# Designing a minibinder for a MarR family regulator

The target is a DNA-binding MarR family transcriptional regulator from Sphingobacterium.

Target sequence: MKIEEELQVRKFSSDWQRATVNILFTASWLGLILEKRASKKGITLQQFNVLRILRGQLPRPSTNNLVRSRMIGNTPDISRLIDRIVTKGLVSRTKNKDDKRAVDLFITQKGLDLLQSIEDDMMLADLLPKHISAKEAALLSELLDKLRGEELVEKQTY

Starting binder: DDEDEMTDEQLEAFIARHPRRRRLVEEIWPNVLPTALEEWAAAKASGSGELARMSRAAVIAETYRDFLSEMKPYFQPLWLALRQ

Modelled complex:
């Protein structure tokens, strides 16, 4: 179904606007599919992403700040997010041995088992190849990288 | 901005206008609520924490508010783009 039909819009003002809206719609669609898959294992997509970050830190501990810095997108309430996965038994907290005010975060064995049980489904390998070829997926990735450009806008430090 | 933030009512209305995405949202909720109720039951059995002291109705209401907050990022950027 074309993006105009999906959004019930008559016409876009340019190919640039059409592409922009189509990217946002497609990201929404993919995100909802991933949320649905995560929800079958009793977690949200954000919780899944935190577990992956913590696994990637092993054997080193993590902190709330480290998790916040590695999250994709904006996650305004990281402390609540972490509290929930601790309550589920997927993450543990321990006091830092060198700074009693610091709290170390570790993924638990339950969290590792949960990741193993769902991680392949989150690849979408059973869905996306039904719609586009591997060659088309590679081209799409190249176009998305090109769309973001090379110019880094790092001069916004002031 | 407050102007750039969807209210819960705006989110629900936006979801309702798009039947295919509405169906995805409706497929997620039945996984979310039972999980929350199971966690509530476990907390009551252990007697630990604030969750153990909540009523069933309060758990359902909080779970729904949290669910809308989790869904909002999938809709708000598009909603903002289409308002222009």
């Amino acid at each position: 179904m074309k993006i105009e039909e999906e959004l019930q819009v008559r016409k876009f003002s340019s190919d640039w606007q059409r592409a922009t809206v189509n990217i946002l719609f497609t990201a929404s669609w993919l995100g909802l599919i991933l949320e649905k898959r995560a929800s079958k294992k009793g977690i949200t997509l954000q919780q899944f992403n935190v577990l992956r970050i913590l696994r990637g830190q092993l054997p080193r501990p993590s902190t709330n700040n480290l998790v916040r810095s590695r999250m994709i997108g904006n996650t305004p309430d990281i402390s609540r997010l972490i509290d929930r996965i601790v309550t589920k038994g997927l993450v543990s907290r321990t006091k830092n041995k060198d700074d009693k005010r610091a709290v170390d975060l570790f993924i638990t064995q339950k969290g590792l088992d949960l990741l193993q049980s769902i991680e392949d489904d989150m690849m979408l390998a059973d869905l996306l190849p039904k719609h586009i070829s591997a060659k088309e997926a590679a081209l799409l990735s190249e176009l998305l990288d090109k769309l973001r450009g090379e110019e880094l806008v790092e001069k916004q430090t002031y | 901005d407050d102007e750039d933030e969807m209210t819960d009512e705006q989110l629900e209305a936006f979801i309702a206008r798009h039947p295919r995405r509405r169906r995805l949202v409706e497929e997620i909720w039945p996984n979310v609520l039972p999980t929350a109720l199971e966690e509530w039951a476990a907390a009551k059995a252990s007697g630990s924490g604030e969750l153990a002291r909540m009523s069933r109705a309060a758990v359902i209401a909080e779970t729904y508010r949290d669910f809308l907050s989790e869904m909002k990022p999938y809709f708000q950027p598009l909603w903002l783009a289409l308002r222009q």

Every structure and every effect on binding described here comes from computation, not from experiment.

1. Met71, in the binder's third helix, rests against the target's Glu35. What happens with phenylalanine in place of Met71? Result: The variant is predicted to bind far worse, and the starting design remains the parent sequence. Phe71 touches the target's Leu32 as well as Glu35, while the binder's Tyr74 loses Leu32 and meets Leu45. A rigid ring probably crowds its neighbor where flexible methionine fits.

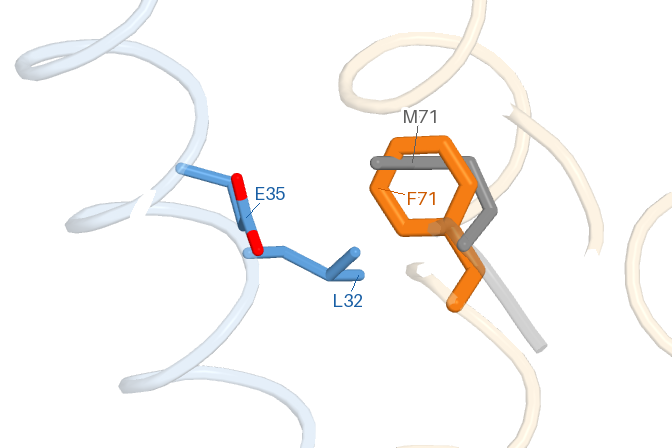
Phenylalanine in place of Met71, with the old side chain in gray, the new one in orange and the target's Leu32 and Glu35 in blue. Only one of the repeated predictions is pictured each time, with dashes for its possible hydrogen bonds; the discussion ignores those that don't recur across predictions.

2. In the binder's second helix, Ile28 lies against the target's Glu35 and Lys36. How does its isomer fare, with leucine in place of Ile28? Result: Predicted binding is worse, so the mutation is dropped. Leucine reaches the same residues, but the binder's Arg21 and Leu24 lose touch with the target's Leu32 and Ile33, respectively. Moving the side chain's branch point may disturb how this helix sits.

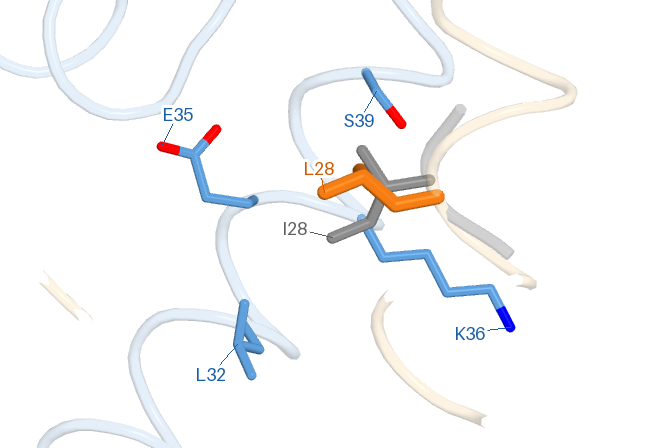
Leucine in place of Ile28, near the target's Leu32, Glu35, Lys36 and Ser39.

3. Valine branches next to the backbone, as isoleucine does, but is a carbon shorter. What does valine in place of Ile28 do at the same spot beside the target's Glu35 and Lys36? Result: This variant is also predicted to bind worse, and Ile28 stays. Both contacts survive, and the binder's Val25 reaches the target's Leu32, but the salt bridge from binder Glu62 to target Arg80 disappears. Taken with the leucine variant, this suggests that both length and branching matter here.

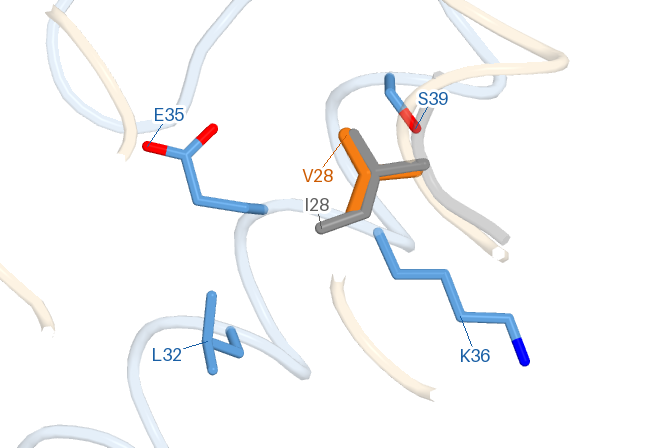
Valine in place of Ile28, near the target's Leu32, Glu35, Lys36 and Ser39.

4. Asp66, in the binder's third helix, forms salt bridges with the target's Arg80 and Arg84. What follows from neutral glutamine in place of Asp66? Result: Predicted binding is about the same, and the parent sequence is kept. Gln66 only grazes the arginines, and the binder's Glu62 lets go of Arg80. However, the binder's Glu70 moves away from the target's like-charged Glu35 and pairs with Arg84, which may offset the losses.

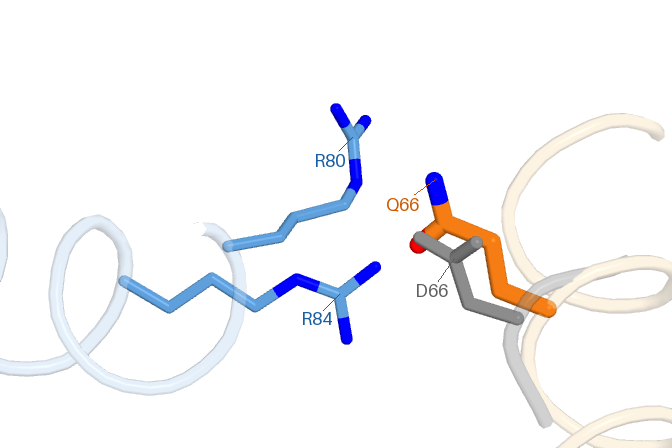
Glutamine in place of Asp66, with the target's Arg80 and Arg84.

5. Farther along that helix, the binder's Leu78 sits on a hydrophobic patch formed by the target's Leu7, Leu24 and Phe25. How does the patch respond to methionine in place of Leu78? Result: The model predicts no real change in binding, so leucine stays. Methionine keeps these contacts and adds the target's Val21. Either nonpolar side chain seems to cover the patch adequately.

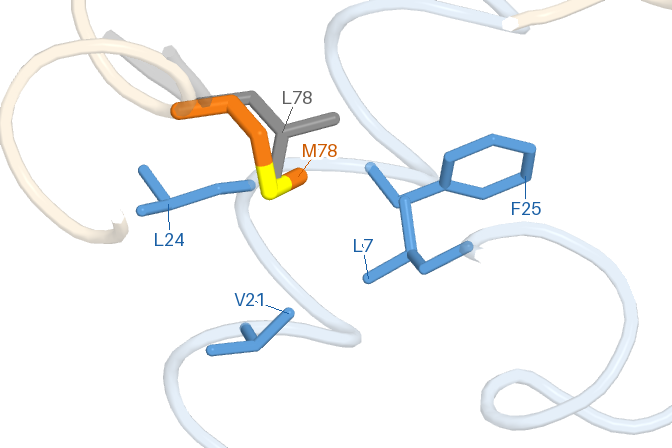
Methionine in place of Leu78, with the target's Leu7, Val21, Leu24 and Phe25.

6. Tyr74, in the binder's third helix, lies against the target's Gly31, Leu32 and Glu35, with a hydrogen bond to Glu35 and a backbone-mediated one to Ser28. What is the effect of histidine in place of Tyr74? Result: The variant is predicted to bind better and becomes the parent sequence. Histidine keeps all of these interactions. Elsewhere, binder Val25 meets target Leu32, and binder Glu70 settles against target Glu35 and hydrogen-bonds to the backbone of Leu45. The smaller polar ring may let its surroundings fit more closely, though its own contacts do not explain the gain.

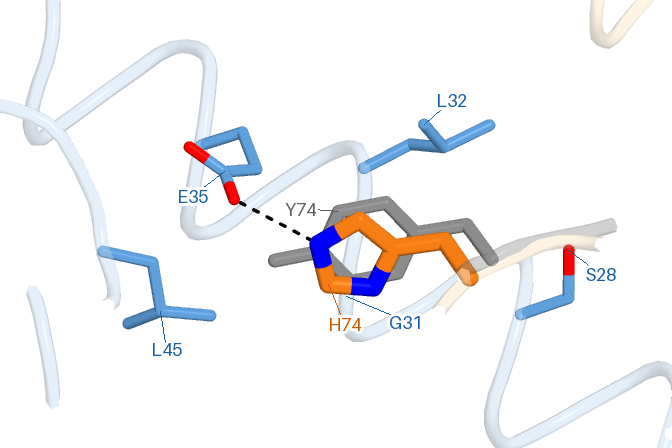
Histidine in place of Tyr74, with the target's Ser28, Gly31, Leu32, Glu35 and Leu45.

7. Arg21, in the binder's second helix, touches the target's Phe25 and Leu32 and hydrogen-bonds to Ser28. What comes of leucine in place of Arg21? Result: Predicted binding is better, and this mutation is carried forward alongside His74. The hydrogen bond goes, but Leu21 nestles among the target's Phe25, Ser28, Trp29 and Leu32. The binder's Arg20 trades the target's Met1 for Phe25 and Trp29, and the binder's Ile28 reaches Leu32. This largely hydrophobic surface probably suits a nonpolar side chain better than a charge, which is costly to shield from water.

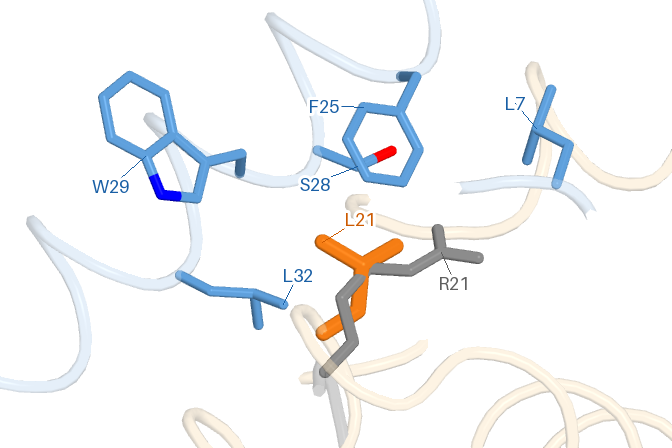
Leucine in place of Arg21, with the target's Leu7, Phe25, Ser28, Trp29 and Leu32.

8. The binder's Leu21 now lies against the target's Phe25, Ser28, Trp29 and Leu32. What about an aromatic ring here, with phenylalanine in place of Leu21? Result: The two are predicted to bind about equally well, and leucine is retained. Phenylalanine touches the same residues, while binder Phe75 gains target Ser28 and binder His74 loses target Leu32. Nonpolar character appears to matter more here than exact shape.

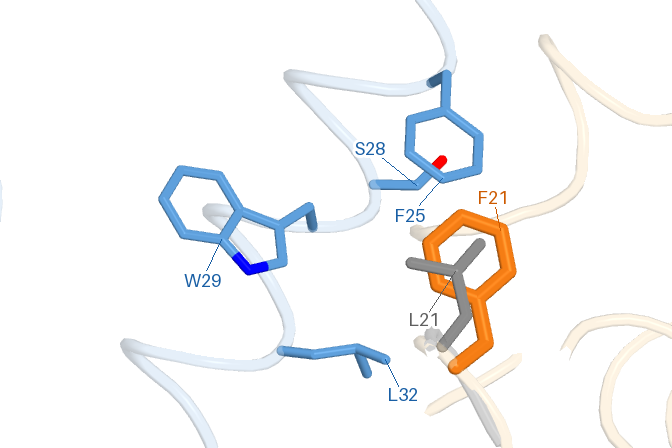
Phenylalanine in place of Leu21, with the target's Phe25, Ser28, Trp29 and Leu32.

9. Near the end of the binder's third helix, Leu82 contacts the target's Leu7 and Val21. What does isoleucine in place of Leu82 do? Result: Predicted binding hardly moves, and the parent sequence stands. Isoleucine has the same partners, so this site seems less sensitive to branching than binder position 28.

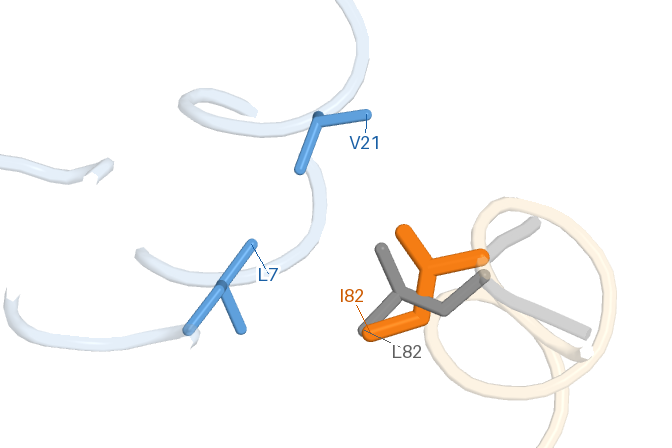
Isoleucine in place of Leu82, with the target's Leu7 and Val21.

10. His18, in the loop before the binder's second helix, leans on the target's Leu7. How does a larger ring behave, with tryptophan in place of His18? Result: The variant is predicted to bind much like its parent and is not adopted. Tryptophan still touches only Leu7, so its extra surface apparently goes unused. A salt bridge that the parent sequence makes from binder Glu62 to target Arg84 is lost.

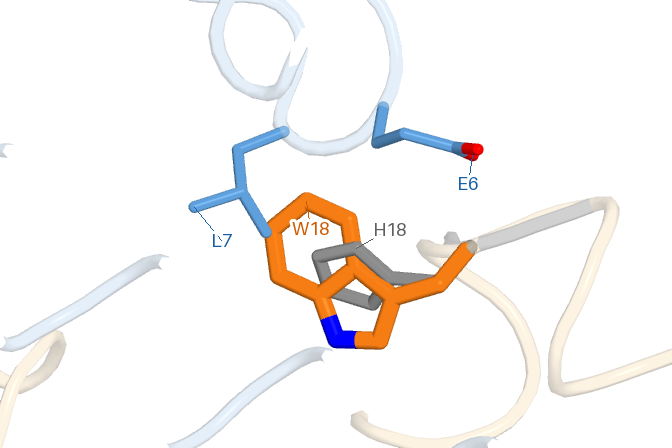
Tryptophan in place of His18, with the target's Glu6 and Leu7.

11. Glu70, in the binder's third helix, touches the target's Thr44, Gln46 and like-charged Glu35, and hydrogen-bonds to the backbone of Leu45 and Gln46. What happens with glutamine in place of Glu70? Result: Binding is predicted to stay about level, so glutamate remains. Gln70 keeps Thr44 and hydrogen-bonds to Glu35, but gives up the backbone bonds. Relief from charge repulsion may be balanced by that loss.

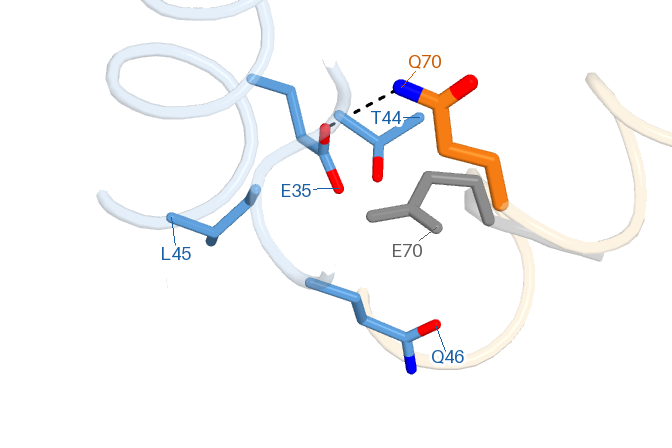
Glutamine in place of Glu70, with the target's Glu35, Thr44, Leu45 and Gln46.

12. Back in the binder's loop, His18 offers a polar ring to the target's Leu7. How does nonpolar leucine in place of His18 compare? Result: The prediction shows essentially unchanged binding, and histidine is kept. Leu18 touches Leu7 too, and binder Glu62 again loses target Arg84. Making this contact more hydrophobic seems to add little.

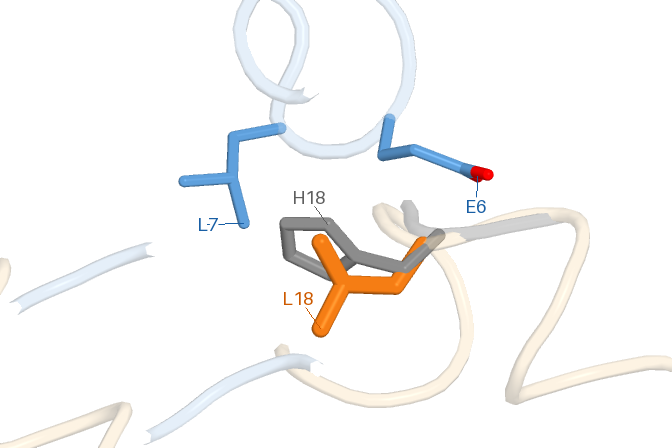
Leucine in place of His18, with the target's Glu6 and Leu7.

13. The binder's Glu70 reaches past the target's Glu35 and Thr44 to the backbone of Leu45 and Gln46. What is the effect of short, neutral threonine in place of Glu70? Result: It is predicted to bind about as well, and the parent sequence is unchanged. Thr70 touches Glu35 and Thr44 without making the backbone bonds. Binder Ile28 loses target Leu32, and binder His74 no longer presses against Glu35. As with glutamine, removing the repulsion may compensate.

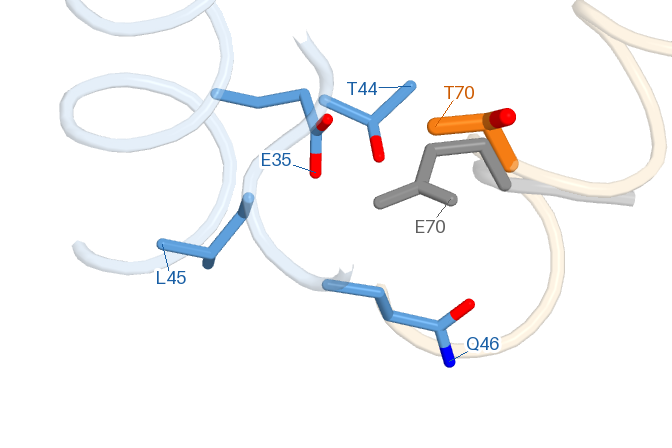
Threonine in place of Glu70, with the target's Glu35, Thr44, Leu45 and Gln46.

14. What if the binder's contact with the target's Leu7 is given to a flexible polar side chain, with glutamine in place of His18? Result: No meaningful difference in binding is predicted, and His18 stays. Gln18 only brushes the target's Glu6, Leu7 and Phe25, and a backbone hydrogen bond between binder Arg17 and target Gln8 disappears. Since tryptophan, leucine and glutamine all fare like histidine, this position probably contributes little.

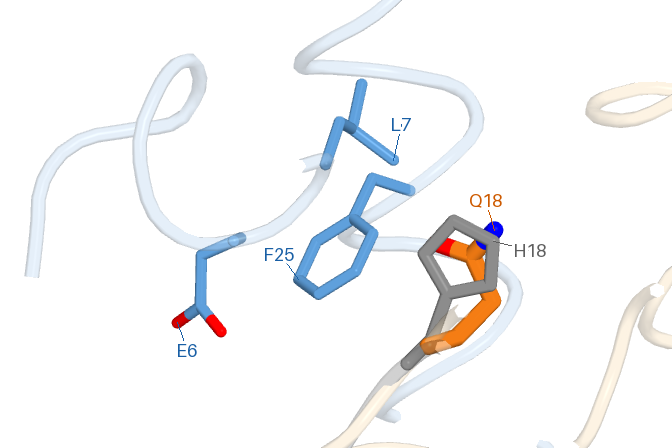
Glutamine in place of His18, with the target's Glu6, Leu7 and Phe25.

15. Aspartate has glutamate's charge on a shorter arm. How does aspartate in place of Glu70 fare where the binder meets the target's Glu35, Thr44, Leu45 and Gln46? Result: Predicted binding is again about the same, and the mutation is not kept. Asp70 retains Thr44, leaves the others and forms a salt bridge with the target's Arg84, which the binder's Glu62 gives up. The position seems able to exchange one set of polar partners for another at little net cost.

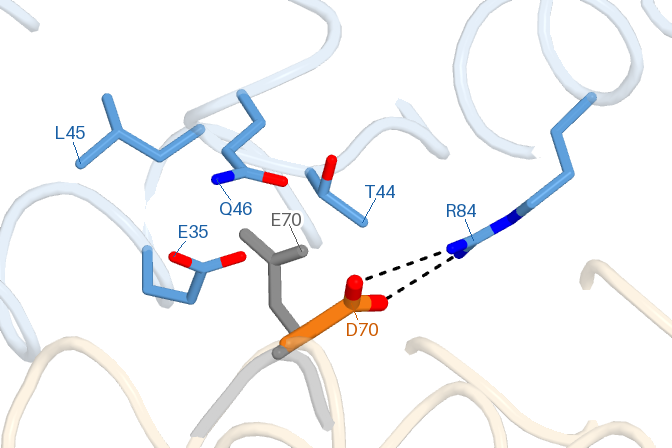
Aspartate in place of Glu70, with the target's Glu35, Thr44, Leu45, Gln46 and Arg84.

The best design has histidine in place of Tyr74 and leucine in place of Arg21. It is predicted to bind far better than the starting design, and its interface is modelled with confidence.

Final binder: DDEDEMTDEQLEAFIARHPRLRRLVEEIWPNVLPTALEEWAAAKASGSGELARMSRAAVIAETYRDFLSEMKPHFQPLWLALRQ

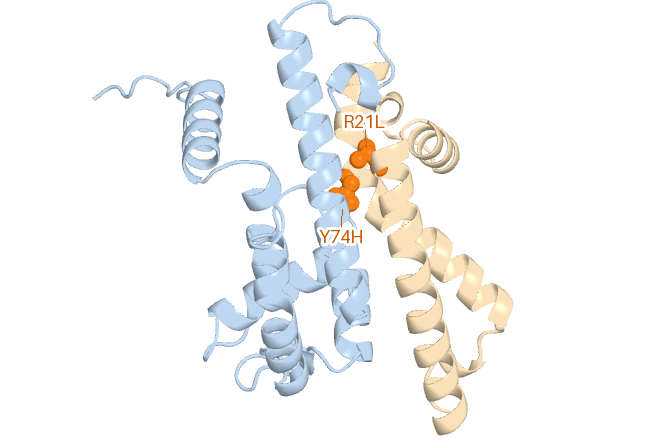
The final complex, with the target in pale blue, the binder in pale orange and the changed side chains, Leu21 and His74, as orange spheres.

For this target, the predictions favor a binder that covers the surface running from Phe25 to Lys36 with closely fitting side chains. Binder position 21 does best with a nonpolar residue, leucine or phenylalanine, against the target's Phe25, Trp29 and Leu32. Around the target's Glu35, the favored binder residues are isoleucine at 28, methionine at 71 and histidine at 74. The choices to avoid are arginine at 21, leucine or valine at 28, and the bulkier phenylalanine at 71 or tyrosine at 74.

Binder positions 78 and 82 cover the hydrophobic patch around the target's Val21, Leu24 and Leu7, and accept the similar nonpolar replacements tried. Binder positions 18, 66 and 70 are also tolerant, and rearranging their contacts or charges brings no predicted gain. The binder's Arg20, Glu27, Glu39 and Glu62 form salt bridges with the target's Glu6, Lys36, Lys88 and the Arg80–Arg84 pair, respectively, but they were never mutated, so their importance is untested.